# Editing a nanobody against a radical SAM C-terminal extension domain-containing protein

The target is a radical SAM C-terminal extension domain-containing protein from Oscillospiraceae.

Target sequence: MGIRVCVHIINGLPGENKDDMLYTVRETAKLRPDGIKIHLLHILRGTAAEDMLREGKIIPLTLDEYVDIVCDQLAILPPDTVIERITGDGKKNDLVAPLWSLKKFVVLNSIDKEMLRRDSFQGIKYYPGE

Starting nanobody, numbered sequentially along the chain: QVQLVETGGGLVQPGGSLRLSCTASGFTFYSLMPTWYRQAPGKQRELVAVILEQGGYTNYTDSVRGRFTISRDNTKNMVYLQMNSLKPEDTAVYYCNVFLSRSWGQGTQVTVSS

Co-folded model of the target and the binder:
């Protein structure tokens, strides 16, 4: 048993679309990580990202968009990779956007319900050797 | 290998209390997102309670808010669900799991009946 590997990814980076976010996870899946932390870009007060948001250069994901991409990402991740985080972890005092991410139970519940609606599960589209 | 064992269910009258326990083995408990689910007969599984950020964030589905409390003991690798003011609609098999895991234990039956 070697070193335990946990990979971090961030959804919603400026200039990335859904295909970019899926590509990132597809490449991550090839590494067969022990765990993954799926983060959401949080725009914090007093940062350059806040300025970019104000100028229209960053458009934060909506909850529905986040749930859609995360469900696709879960489907292609190896079934044995432990999901160690799937919501943002920003604190409400500094968070500028997206504010829906503060309602972590709503986010988790939305992902759970959407996976049920899709009749999907982690790894349903995982193919070793890709 | 991960094994999750739920205990503490039983038959209780409306208004009563139960404390469910979840014991985990075979993995790093600190890296997980422990959750409690329940499934009533003929219904889909529903998410009941979550405990995130090593205990820094807890939340609940609306129907149990204010009545149920999730907690964890990292020294014992335990997760608990304290259920107070139980109602007949809380009758279900309760499962402890890692969020979205397909590996389910047997669950523990909670029956709230006059």
């Amino acid at each position: 048993m070697g070193i335990r590997v946990c990979v971090h990814i961030i959804n919603g980076l400026p200039g990335e679309n859904k295909d970019d976010m899926l590509y990132t996870v597809r490449e991550t899946a090839k590494l067969r990580p022990d765990g993954i932390k799926i983060h959401l870009l949080h725009i914090l007060r007093g940062t350059a990202a806040e300025d970019m948001l104000r100028e229209g250069k960053i458009i934060p994901l909506t909850l529905d968009e986040y749930v859609d991409i995360v469900c696709d990402q879960l489907a292609i991740l190896p079934p044995d990779t432990v999901i160690e985080r799937i919501t943002g972890d920003g604190k409400k005092n500094d968070l500028v956007a997206p504010l829906w991410s503060l309602k972590k139970f709503v986010v988790l519940n939305s992902i759970d319900k959407e996976m049920l609606r899709r009749d999907s599960f982690q790894g349903i589209k995982y193919y070793p050797g890709e | 290998q991960v094994q999750l064992v739920e205990t503490g269910g039983g038959l209780v009258q409306p208004g009563g209390s139960l404390r469910l326990s979840c014991t985990a083995s075979g993995f790093t408990f600190y890296s997980l997102m422990p959750t409690w689910y329940r499934q009533a007969p003929g219904k889909q599984r529903e998410l009941v309670a979550v405990i995130l950020e090593q205990g820094g964030y807890t939340n609940y589905t609306d129907s149990v808010r204010g009545r149920f409390t999730i907690s964890r003991d990292n020294t014992k690798n335990m997760v608990y669900l304290q259920m107070n003011s139980l109602k007949p609609e809380d009758t279900a098999v309760y499962y402890c799991n890692v969020f979205l895991s397909r590996s389910w234990g047997q669950g523990t039956q909670v029956t709230v009946s006059s």

All structures and binding effects here are computed, and it would take experiments to confirm them.

1. This variant makes two edits to the binder, Glu53 to Leu in CDR2 and Leu100 to Arg in CDR3. Glu53 forms a salt bridge with the target's Lys104, and Leu100 rests against the target's Leu74. Should the binder carry both, its affinity is predicted to fall sharply, so the starting design remains the parent. No reliable binding pose emerges. Removing a charge pair and putting a charge beside a hydrophobic residue could each be costly.

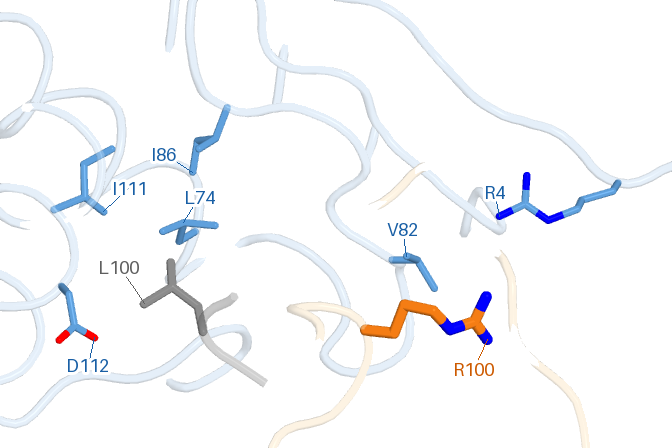
Leu100 to Arg, laid onto the parent's pose near target Leu74, Ile86 and Ile111, with the old side chain gray, the new one orange and target residues blue. In every panel, a dashed line is a polar contact in that particular model; the text counts only contacts that most of the models share.

2. Leu52 to Val shortens a CDR2 side chain that touches the target's Lys104 and Leu108, while Leu100 to Met changes the neighbor of target Leu74. The model says the pair greatly weakens the interface, and it cannot place the binder with confidence. Both edits keep the hydrophobic character, so reach and shape may matter at one or both sites.

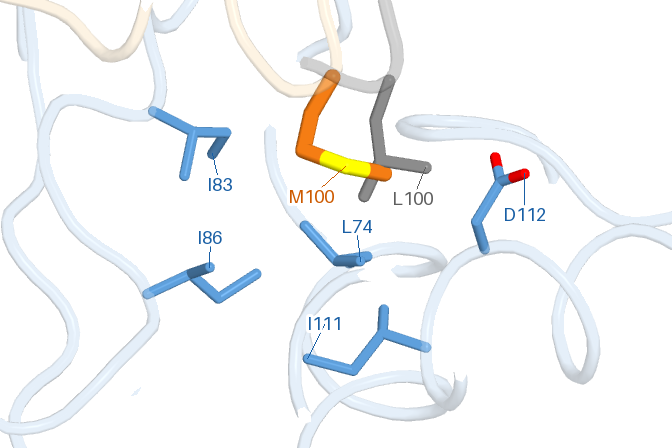
Leu100 to Met, laid onto the parent's pose near target Leu74, Ile86 and Ile111.

3. Tyr57 to Phe removes a CDR2 hydroxyl. The tyrosine lies against the target's Lys104 and hydrogen bonds to its backbone. The prediction: a worse binder. Phe57 still touches the lysine, but the hydrogen bond is gone and the pose shifts. The binder's Tyr37 gains a hydrogen bond to target Asp112, while Glu53 loses its salt bridge and Leu52 leaves target Leu108. The hydroxyl probably helps hold the ring in place.

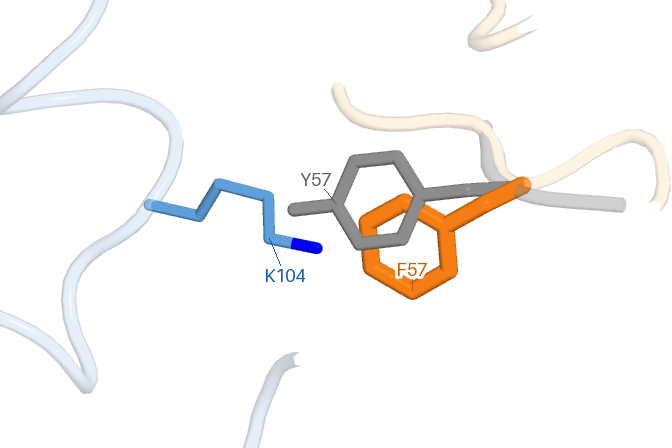
Tyr57 to Phe beside target Lys104, with the parent laid onto the new pose.

4. Phe99 to His changes a CDR3 ring that sits among the target's Ile86, Leu108, Ile111 and Asp112. According to the structural model, this decreases binding drastically, leaving no trustworthy pose. Histidine is smaller and more polar, which likely suits these mostly hydrophobic surroundings poorly.

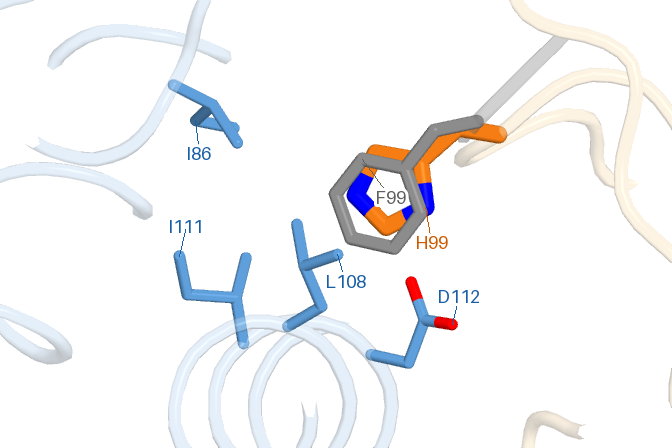
Phe99 to His, with target Ile86, Leu108, Ile111 and Asp112.

5. Ser31 to Asn alters a CDR1 contact with the target's Glu84, and Tyr57 to Gly removes the side chain beside target Lys104. In terms of predicted binding, the pair is neither a clear gain nor a clear loss, and the parent stays. Asn31 only grazes target Arg4, Val82 and Glu84, and Gly57 makes no lasting contact. The binder's Met33 and Val50 lose hydrophobic contacts, but Glu53 pairs with target Arg85 and Tyr37 meets target Asp112. These changes may roughly cancel.

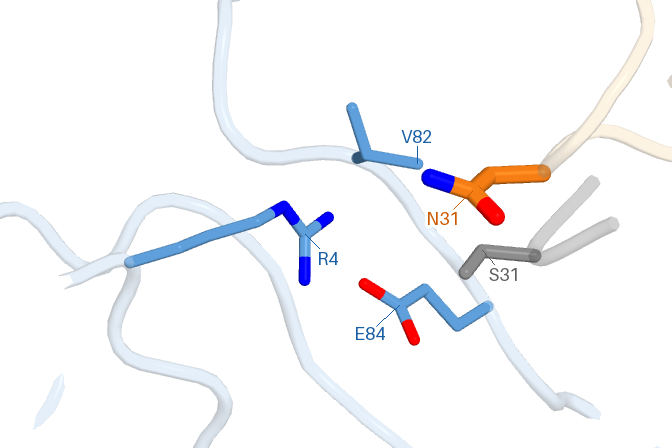
Ser31 to Asn, with target Arg4, Val82 and Glu84.

6. Met33 to Leu changes a CDR1 residue lying against the target's Ile83 and Ile86, and Leu52 to Trp enlarges the one touching target Lys104 and Leu108. Under these edits, the interface is expected to become far weaker. The model finds no convincing pose. Tryptophan may be too bulky, or branched leucine may fit less well than flexible methionine, but neither is tested alone.

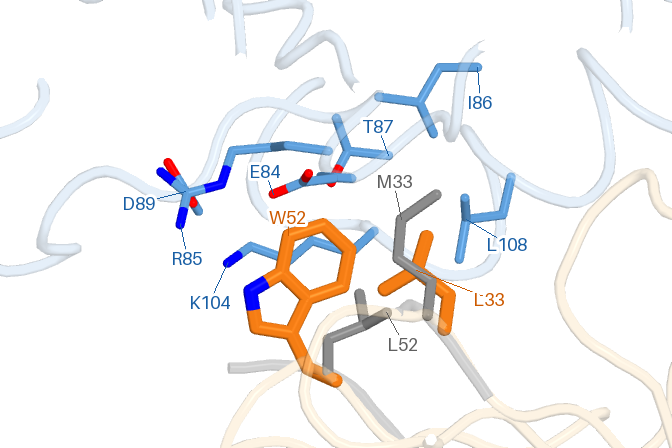
Leu52 to Trp and Met33 to Leu, with target residues including Ile86, Lys104 and Leu108.

7. Ser31 to Leu and Tyr57 to Trp enlarge the binder's side chains next to target Glu84 and Lys104, respectively. Should the binder carry them, its predicted affinity drops steeply. Leu31 reaches target Arg4 as well as Glu84, and Trp57 stays against Lys104 without the backbone hydrogen bond. That missing bond may contribute, as with Phe57, but the contacts do not explain so large a drop.

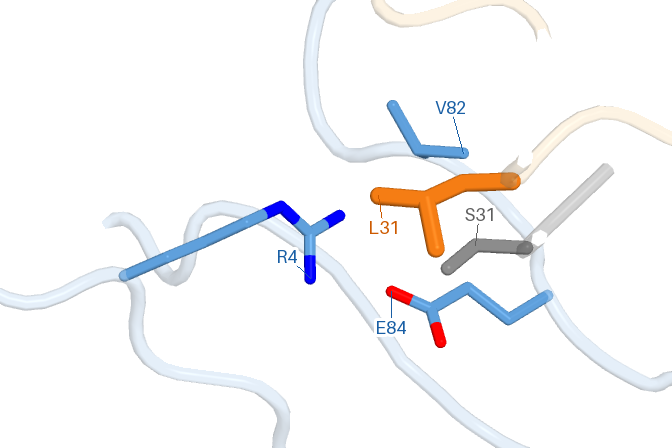
Ser31 to Leu, with target Arg4, Val82 and Glu84.

8. Asn59 to Phe puts an aromatic ring at a CDR2 position that touches the target's Phe105. The model says this weakens the interface. Phe59 contacts both Lys104 and Phe105, and the binder's Tyr37 and Leu100 pick up target Asp112 and Ile111. However, Ser31, Met33 and Tyr57 come away from target Glu84, Ile83 and Lys104, respectively. The larger side chain seems to win local contact at the expense of fit elsewhere.

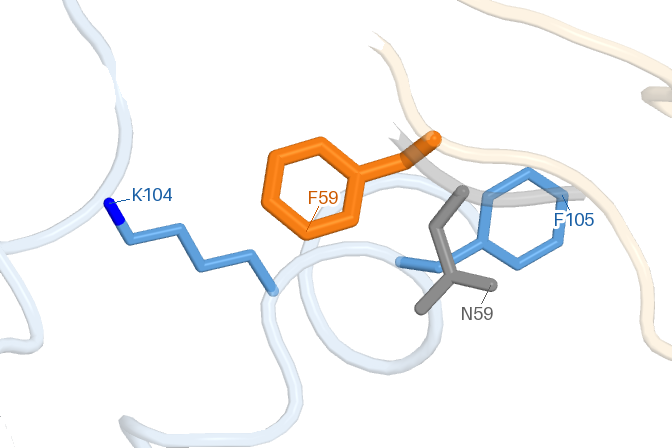
Asn59 to Phe, with target Lys104 and Phe105.

9. Phe99 to Met swaps the ring among target Ile86, Leu108, Ile111 and Asp112 for a flexible chain. The computed result: a much worse binder, with no dependable pose. Together with the histidine variant, this suggests that hydrophobicity or a ring alone is not enough, and that the site prefers a large, flat, mostly nonpolar side chain.

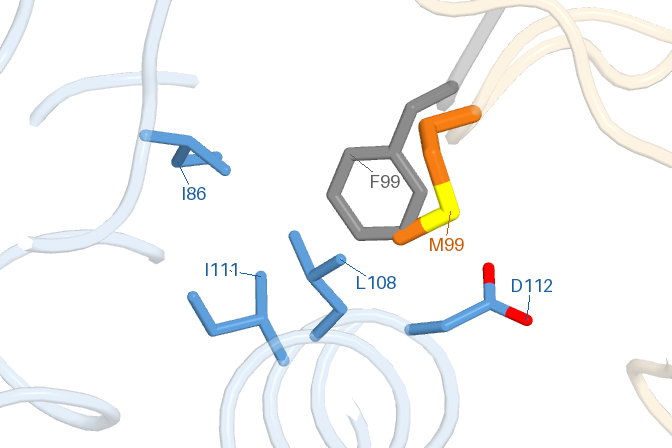
Phe99 to Met, with target Ile86, Leu108, Ile111 and Asp112.

10. Met33 to Phe stiffens and enlarges the side chain against the target's Ile83 and Ile86. According to the structural model, it decreases binding. Phe33 keeps Ile86 but trades Ile83 for the charged Glu84 and Arg85, and the binder's Ser31 loses touch with Glu84. Methionine probably fits against the isoleucines in a way that the ring cannot.

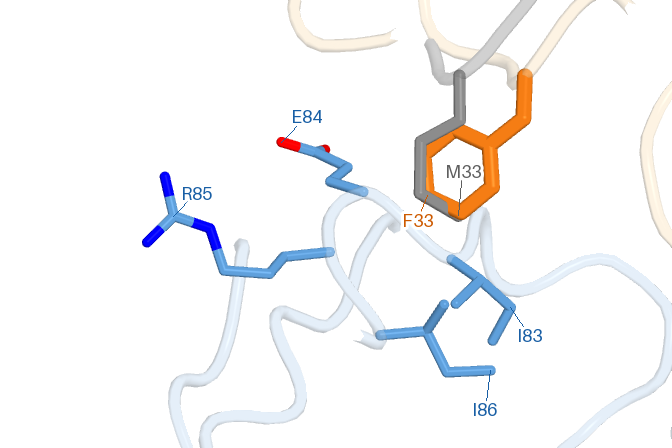
Met33 to Phe, with target Ile83, Glu84, Arg85 and Ile86.

11. Ser31 to Pro and Asn59 to Lys replace the binder's contacts with target Glu84 and Phe105. In terms of modelled binding, this is a step backward from the parent. Pro31 just brushes target Val82, while Lys59 remains on Phe105. The binder's Tyr37 gains a hydrogen bond to target Asp112, but Leu47 and Tyr57 lose their close contacts with target Asn109 and Lys104. Proline may constrain CDR1, or the added charge may be unwelcome near Lys104.

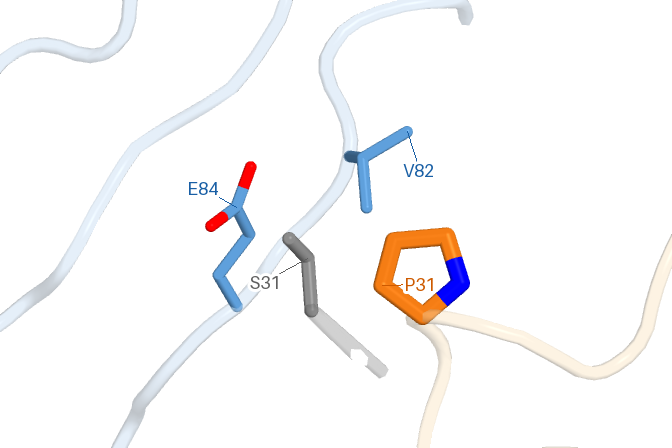
Ser31 to Pro, with target Val82 and Glu84.

12. Glu53 to Ile replaces the salt-bridge partner of the target's Lys104 with a hydrophobic residue. Under this edit, the interface is predicted to become much weaker, and the binder's placement is uncertain. The variant with leucine here fared similarly, but this single edit isolates the position. An acid likely matters because the target offers positive charges nearby, at Lys104 and Arg85.

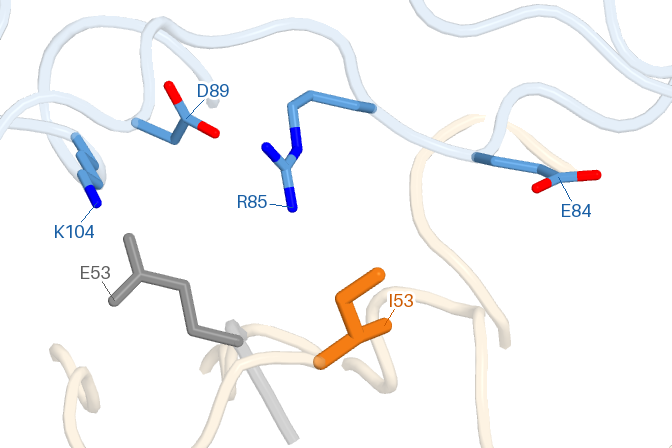
Glu53 to Ile, laid onto the parent's pose near target Glu84, Arg85, Asp89 and Lys104.

13. Ser31 to Tyr puts a large ring in place of the small side chain touching the target's Glu84. Should the binder carry it, its affinity is predicted to rise, and this variant becomes the parent. Tyr31 lies against both Arg4 and Glu84 of the target. A broad ring with a polar tip plausibly suits these long, charged side chains. Leu31 reached the same residues in a much poorer variant, though it was paired with Trp57.

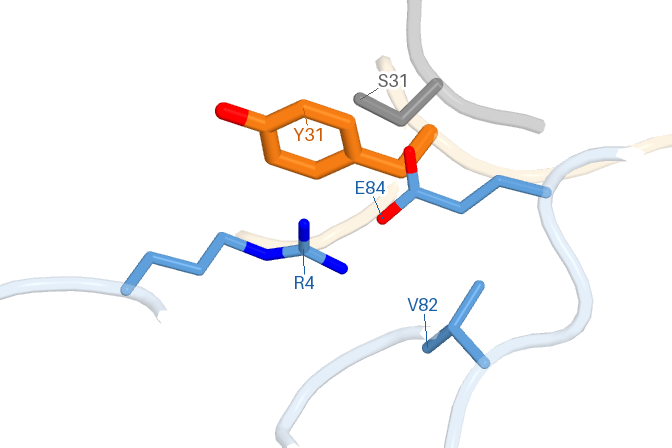
Ser31 to Tyr, with target Arg4, Val82 and Glu84.

14. With Tyr31 in place, this variant adds Thr28 to Asp and Phe99 to Tyr. Thr28, in CDR1, skims the target's Val82, and Phe99 sits among target Ile86, Leu108, Ile111 and Asp112. The model says the pair strengthens the interface, so both edits carry forward. Asp28 lightly touches Arg4 and Val82. Tyr99 keeps Ile86 and Leu108 and hydrogen bonds to the Leu108 backbone, giving up Ile111 and Asp112, while the binder's Leu100 loses a contact with target Met115. Keeping the large ring and adding a polar anchor may explain the gain, but an acid near Arg4 could also help.

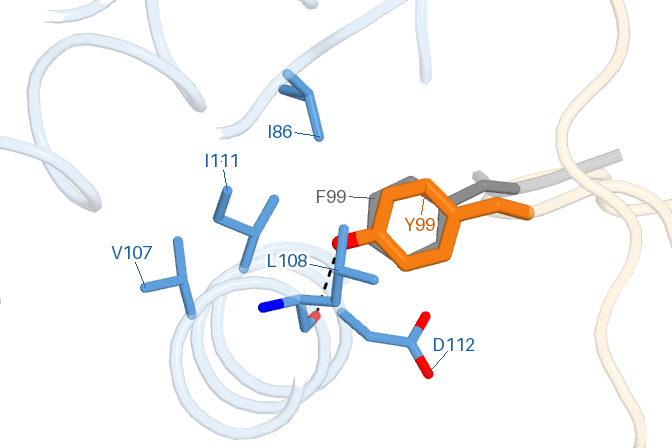
Phe99 to Tyr, with target Ile86, Val107, Leu108, Ile111 and Asp112.

15. Tyr57 to Asp replaces a ring that, in the current parent, leans on the target's Lys104 without the earlier hydrogen bond. The prediction: a better binder, and the edit is kept. Asp57 forms a salt bridge with Lys104, and Glu53 leaves that lysine, pairing with target Arg85. The binder's Arg102 gains a salt bridge to target Asp119, and Leu32 and Tyr37 meet target Val82 and Asp112, though Val50 loses target Phe105. Charge pairing probably serves Lys104 better than a ring alone does.

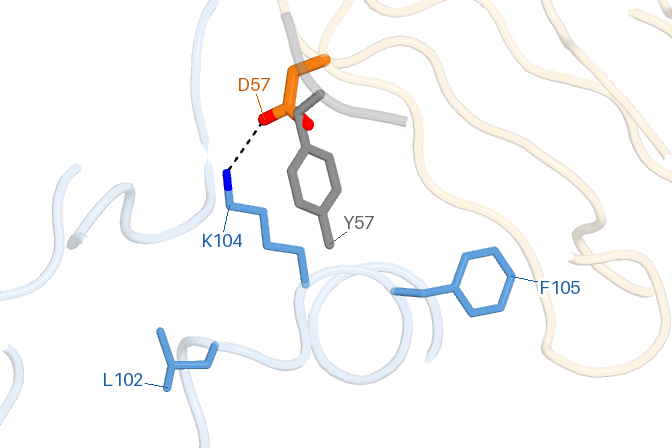
Tyr57 to Asp, with target Leu102, Lys104 and Phe105.

The best design carries Thr28 to Asp, Ser31 to Tyr, Tyr57 to Asp and Phe99 to Tyr. It is predicted to bind far better than the starting nanobody, with a confidently modelled interface.

Final sequence: QVQLVETGGGLVQPGGSLRLSCTASGFDFYYLMPTWYRQAPGKQRELVAVILEQGGDTNYTDSVRGRFTISRDNTKNMVYLQMNSLKPEDTAVYYCNVYLSRSWGQGTQVTVSS

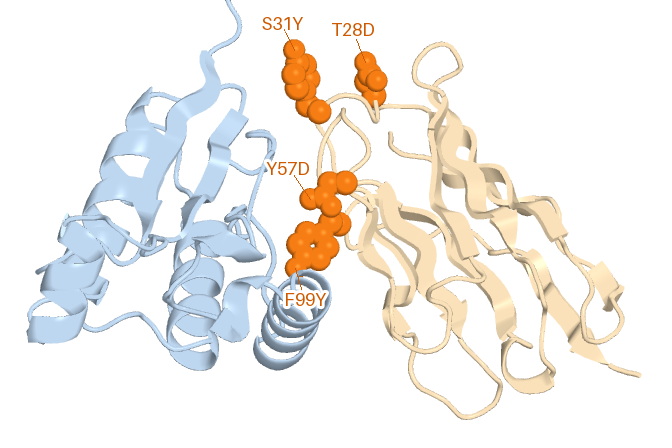
The final complex, with the target pale blue, the binder pale orange and the side chains that differ from the start as orange spheres.

So what does this target want? The predictions favor a hydrophobic center with matched charges around it. Target Leu108 is covered by the binder's Leu47, Val50, Leu52 and Tyr99. Position 99, which also meets target Ile86, does best with a large aromatic ring, Phe or Tyr. Binder Met33 meets target Ile83, and Leu100 meets target Leu74 and Ile111. Binder Leu47, Asn59 and Thr61 surround target Phe105.

Around that center, the predictions favor acids at binder positions 53 and 57, facing target Arg85 and Lys104, and a tyrosine at 31 against target Arg4 and Glu84. The binder's Arg102 and Tyr37 add polar links to target Asp119 and Asp112, though neither was edited.

The predictions disfavor His or Met at 99, a hydrophobic residue at 53, and Phe at 33, 57 or 59. Leu52 and Leu100 also look worth keeping, although they were only changed in paired edits.